Side-chain changes in a nanobody directed at a B12-binding domain-containing protein

A single phenylalanine was the only aromatic residue at the site, a helical surface of the B12-binding domain-containing protein from Desulfosporosinus. The binder was a nanobody of 114 residues. All structures and effects on binding described here came from computational prediction, and none from experiment.

The target sequence was: MSNYYEEISQNVITGQLDRVTQLTQQAIDAGNDPVEIINQGLILGMSVVGARFKSGQMFVPEVLMSARSMTAGMDMVKPLILSEDIPS

The starting nanobody was: QVQLVESGGGLVQAEGSLRLSCLVSGDVSSILLIGWYRQAPGKQREFVARILIMDLIDYADSVRGRFTISKDNSKKTLYLQMGSLQPEDTAVYYCRLESKGDYWGQGTQVTVSS

Residues were numbered sequentially along each chain, without an antibody numbering scheme. Each candidate was made by changing the best nanobody so far, termed the reference, and was compared with it. The three binding loops are called CDR1, CDR2 and CDR3.

The first candidate was p.Leu33Ile/p.Met54Glu. Leu33 in CDR1 lay against target Leu64, and Met54 in CDR2 against target Met46. Given these changes, the nanobody was predicted to bind far worse. No reliable complex emerged, and the starting design remained the reference. A carboxylate beside a nonpolar methionine may have been costly, although the two changes were not separated.

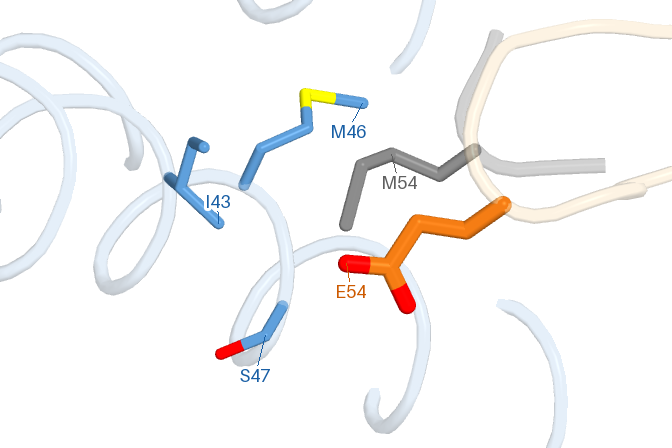
The p.Met54Glu change beside target Ile43, Met46 and Ser47, with the old side chain in gray, the new in orange and target residues in blue. Throughout, dashed lines are the polar contacts of just the one model drawn; the text goes by what most predictions agree on, which may be fewer bonds.

In p.Leu32Met/p.Leu56Ile, the CDR1 leucine had contacted target Ala67 and Arg68, and the CDR2 leucine target Gly50 and Phe53. On evaluation, this candidate was computed to bind much more weakly than the reference and could not be placed with confidence. Both replacements were conservative, and the contacts did not explain the loss.

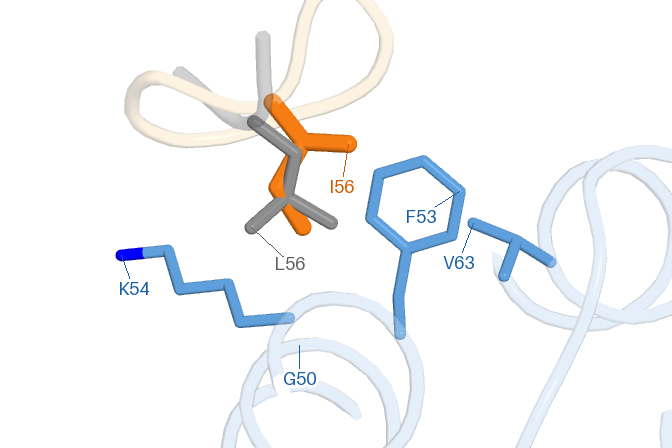
The p.Leu56Ile change with target Gly50, Phe53, Lys54 and Val63.

The change p.Leu32Gln altered only the residue resting on target Ala67 and Arg68. Its predicted affinity appeared far lower, with no dependable binding geometry. The alanine methyl group and the hydrocarbon stem of the arginine probably offered a polar amide little in return for shedding its water.

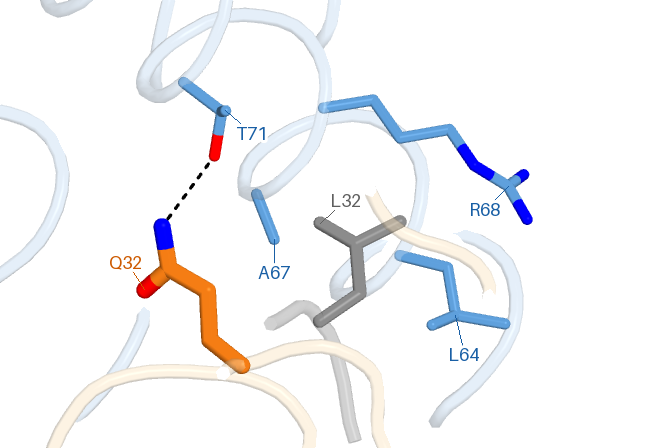
The p.Leu32Gln change with target Leu64, Ala67, Arg68 and Thr71.

The candidate p.Met54Val/p.Glu98Asp involved the methionine touching target Met46 and a CDR3 glutamate that formed a salt bridge with target Arg68. It showed much poorer modelled binding, and its position on the target was uncertain. Each replacement kept the chemical character but shortened the side chain, so either might have fallen short of its partner.

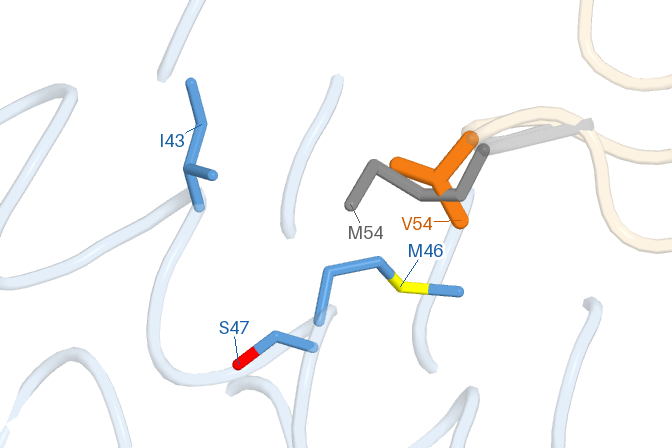
The p.Met54Val change with target Ile43, Met46 and Ser47.

The change p.Ile53Val removed one carbon from a CDR2 residue seated among target Met46, Ala67 and Met70. With valine there, the nanobody was expected to bind better, and it became the reference. Valine retained all three contacts, so no new partner explained the gain. The smaller branched side chain may simply have fitted with less crowding.

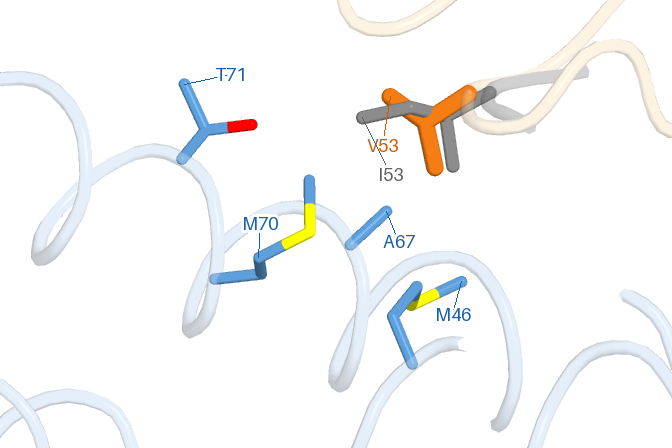
The p.Ile53Val change with target Met46, Ala67, Met70 and Thr71.

Next came p.Leu33Trp/p.Leu52Ile. Leu33 rested on target Leu64, while Leu52 in CDR2 only grazed target Val63 and Leu64. This candidate was predicted to bind more strongly, and both changes were carried forward. Ile52 now sat firmly against both target residues, whereas Trp33 made only marginal contact with Leu64. Closer nonpolar packing at position 52 was a plausible cause, but neither change was examined alone.

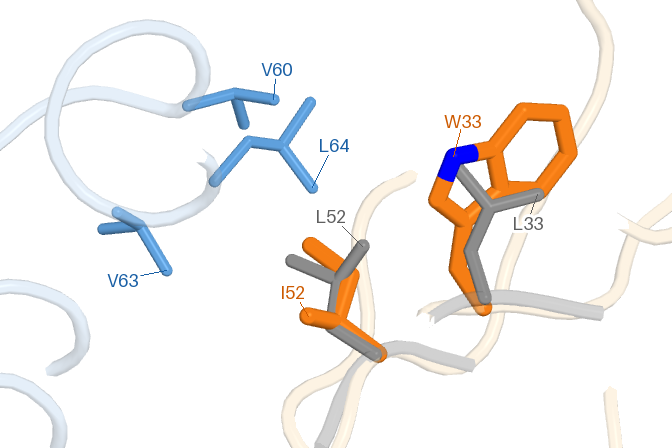
The p.Leu33Trp/p.Leu52Ile changes with target Val60, Val63 and Leu64.

The change p.Leu56Ile was then made singly, at the leucine covering target Gly50 and Phe53. Its computed affinity seemed about the same, and the reference kept leucine. Isoleucine preserved both contacts and also reached target Val63. Either isomer apparently covered this patch adequately in this background, and the extra contact brought no evident benefit.

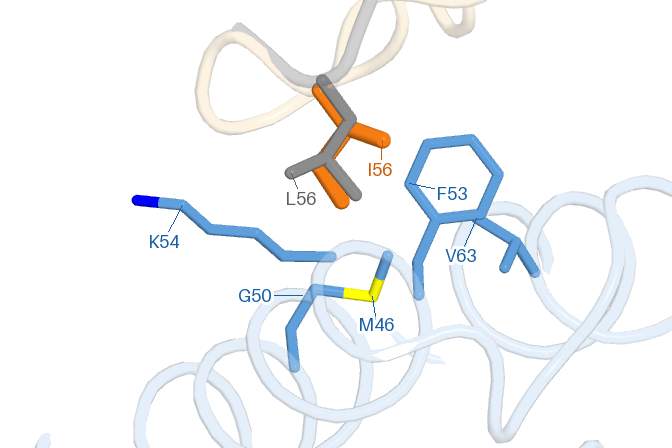
The p.Leu56Ile change with target Met46, Gly50, Phe53, Lys54 and Val63.

In p.Ile52Lys, lysine replaced the isoleucine lying against target Val63 and Leu64. The variant showed far poorer predicted binding and yielded no trustworthy complex. These aliphatic target residues could not pair with a charge, so burying one beside them was probably unfavorable.

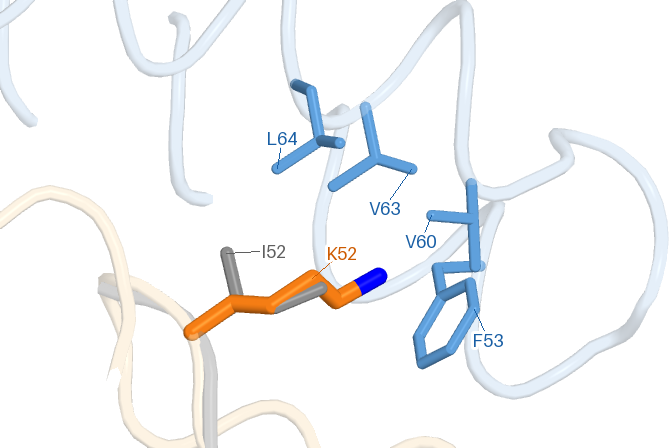
The p.Ile52Lys change, overlaid on the reference pose, with target Phe53, Val60, Val63 and Leu64.

The candidate p.Ile52Pro/p.Glu98Asn changed the same isoleucine together with the glutamate paired with target Arg68. Given this pair, the nanobody was expected to bind far worse, and its contacts could not be assigned. Proline might have distorted CDR2, and neutral asparagine could not form a salt bridge, but their shares of the loss were unknown.

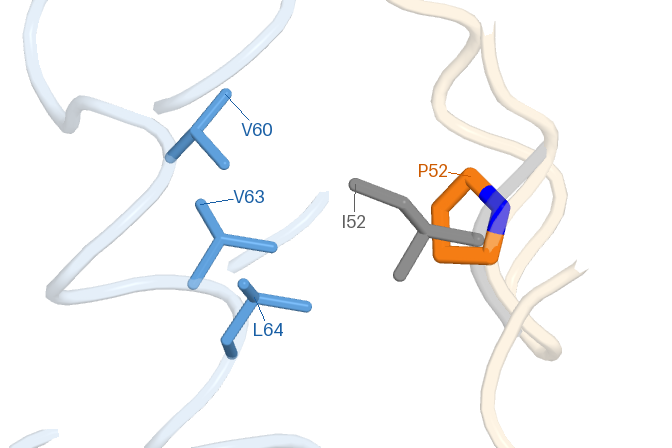
The p.Ile52Pro change, overlaid on the reference pose, with target Val60, Val63 and Leu64.

In p.Leu32Met/p.Ile57Glu, Leu32 had by now been touching target Thr71 as well as Ala67 and Arg68, while Ile57 in CDR2 had only brushed target Phe53. On evaluation, the candidate was computed to bind more strongly and became the reference. Met32 kept the leucine's partners, and Glu57 stayed peripheral. The new contacts arose at the unchanged Ser30 in CDR1, which settled against target Thr71, made a backbone hydrogen bond to target Asp75 and hydrogen-bonded to target Lys78. Flexible methionine may have let the loop seat differently, although neither change could be credited alone, and methionine had also been part of an earlier pair that fared badly.

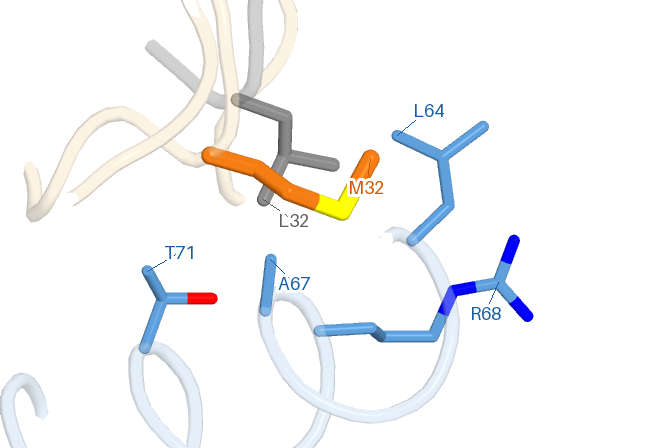
The p.Leu32Met change with target Leu64, Ala67, Arg68 and Thr71.

The candidate p.Ser30Asn/p.Leu56Ile altered that serine, which engaged target Thr71, Asp75 and Lys78, and the leucine over target Gly50 and Phe53. Its predicted affinity appeared far lower, and no binding mode was well supported. Because p.Leu56Ile alone had been neutral, suspicion fell on asparagine, though the background had since changed.

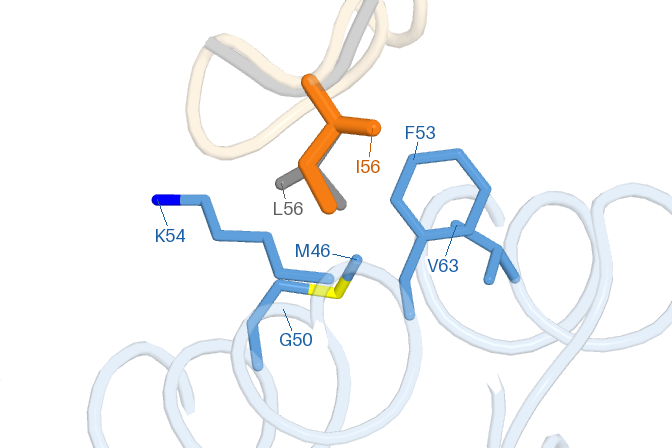
The p.Leu56Ile change, overlaid on the reference pose, with target Met46, Gly50, Phe53, Lys54 and Val63.

The change p.Ile52Arg returned to the residue facing target Val63 and Leu64. This variant showed much poorer modelled binding and lacked a reliable placement. As with lysine, a long, charged side chain seemed ill suited to this nonpolar patch.

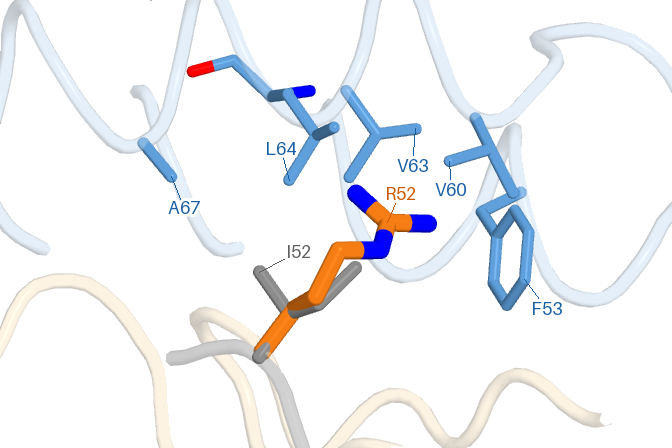
The p.Ile52Arg change, overlaid on the reference pose, with target Phe53, Val60, Val63, Leu64 and Ala67.

In p.Trp33Leu/p.Val53Ala, the tryptophan had skimmed target Leu64, and the valine had contacted target Met46 and Ala67. With both changes, the nanobody was predicted to bind worse, and the reference stood. Leu33 met target Ala67 and Arg68, but Ala53 retained only Met46. Elsewhere, binder Met32 reached target Met70, binder Arg50 reached target Leu64, and binder Asp55 formed a salt bridge with target Lys54. Binder Ser30, however, lost its contact with target Thr71 and its hydrogen bonds to target Asp75. The smaller side chains may have let the nanobody shift, gaining contacts worth less than those it gave up.

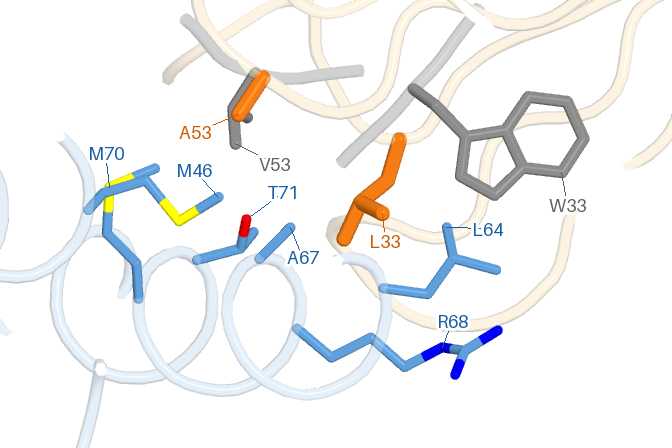
The p.Trp33Leu/p.Val53Ala changes with target Met46, Leu64, Ala67, Arg68, Met70 and Thr71.

The candidate p.Ser30Asn/p.Lys100Arg changed two neighbors of target Asp75, the hydrogen-bonding serine and a CDR3 lysine that lay against it. It was computed to bind much more weakly than the reference, with no credible complex. Both replacements were bulkier, and either could have crowded this polar part of the site.

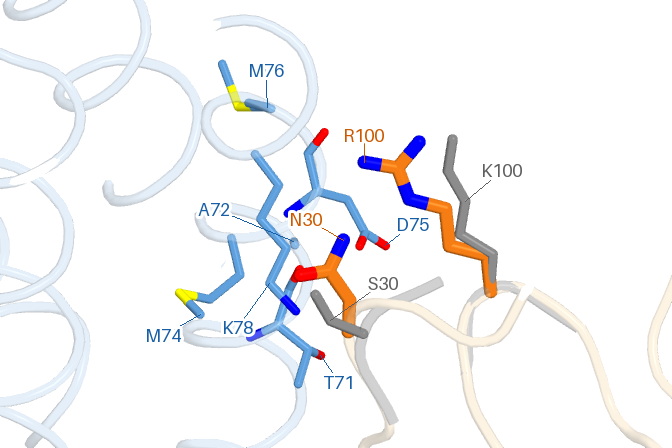
The p.Ser30Asn/p.Lys100Arg changes, overlaid on the reference pose, with target Thr71, Ala72, Met74, Asp75, Met76 and Lys78.

The change p.Ser30Asn was also made alone, at the serine touching target Thr71 and bonded to Asp75 and Lys78. Its predicted affinity seemed far lower, and its placement was again uncertain. This change was therefore sufficient to account for the losses in both pairs containing it. Asparagine can form hydrogen bonds, but its larger amide probably could not reproduce the close geometry of the serine hydroxyl.

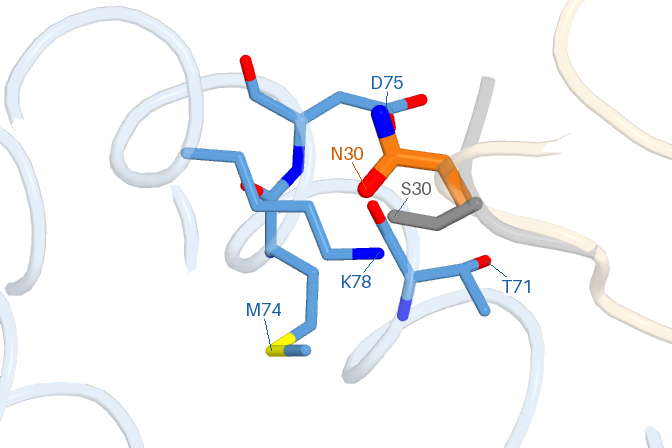
The p.Ser30Asn change, overlaid on the reference pose, with target Thr71, Met74, Asp75 and Lys78.

In p.Asp58Tyr, tyrosine replaced a CDR2 aspartate resting on target Val60. The variant showed far poorer predicted binding, and no contacts could be read with confidence. Although an aromatic ring might seem a natural partner for valine, there may have been too little room for it.

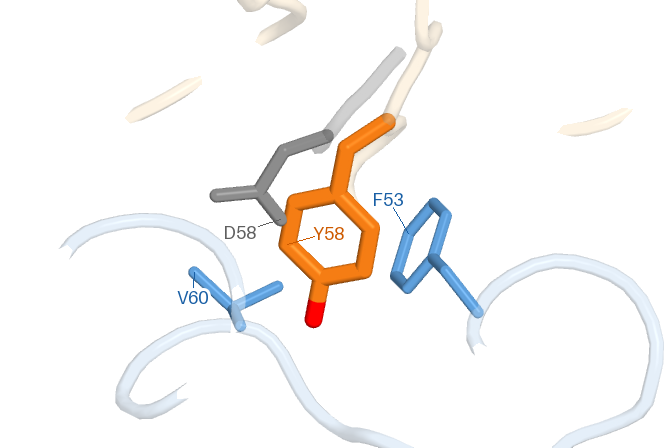
The p.Asp58Tyr change with target Phe53 and Val60.

The best design overall thus carried p.Leu32Met/p.Leu33Trp/p.Leu52Ile/p.Ile53Val/p.Ile57Glu. It was predicted to bind far better than the starting nanobody, and its interface was modelled with confidence.

Its sequence was: QVQLVESGGGLVQAEGSLRLSCLVSGDVSSIMWIGWYRQAPGKQREFVARIIVMDLEDYADSVRGRFTISKDNSKKTLYLQMGSLQPEDTAVYYCRLESKGDYWGQGTQVTVSS

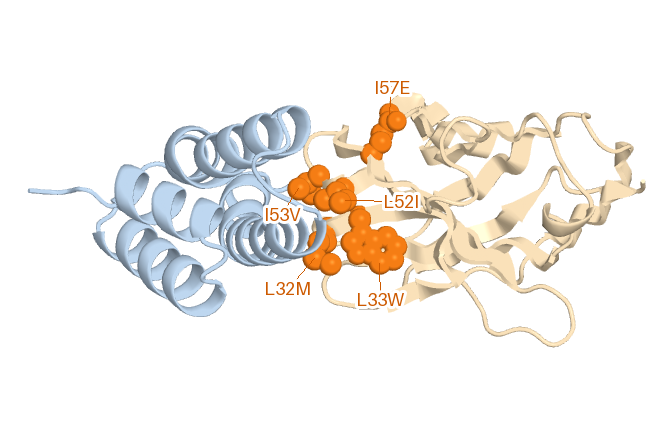
The whole final complex, with the target in pale blue, the nanobody in pale orange and the side chains that differ from the start as orange spheres.

Taken together, the predictions favored a nonpolar CDR2 core of moderately sized side chains: Ile52 against target Val63 and Leu64, Val53 against target Met46 and Ala67, Met54 against target Met46 and Ser47, and Leu56 over target Gly50 and Phe53. In CDR1, they favored a nonpolar residue such as Met32 across target Ala67, Arg68 and Thr71, and a small Ser30 hydrogen-bonded to target Asp75 and Lys78. Binder Asp58 on target Val60 and binder Lys100 on target Asp75 completed the interface, while Trp33 and Glu57 made little direct contact.

The predictions disfavored a positive charge at binder position 52, glutamine at 32, asparagine at 30 and tyrosine at 58, each examined alone. Proline at 52, alanine at 53 and replacements of Met54 or Glu98 were examined only in pairs, so the case for avoiding them was less certain.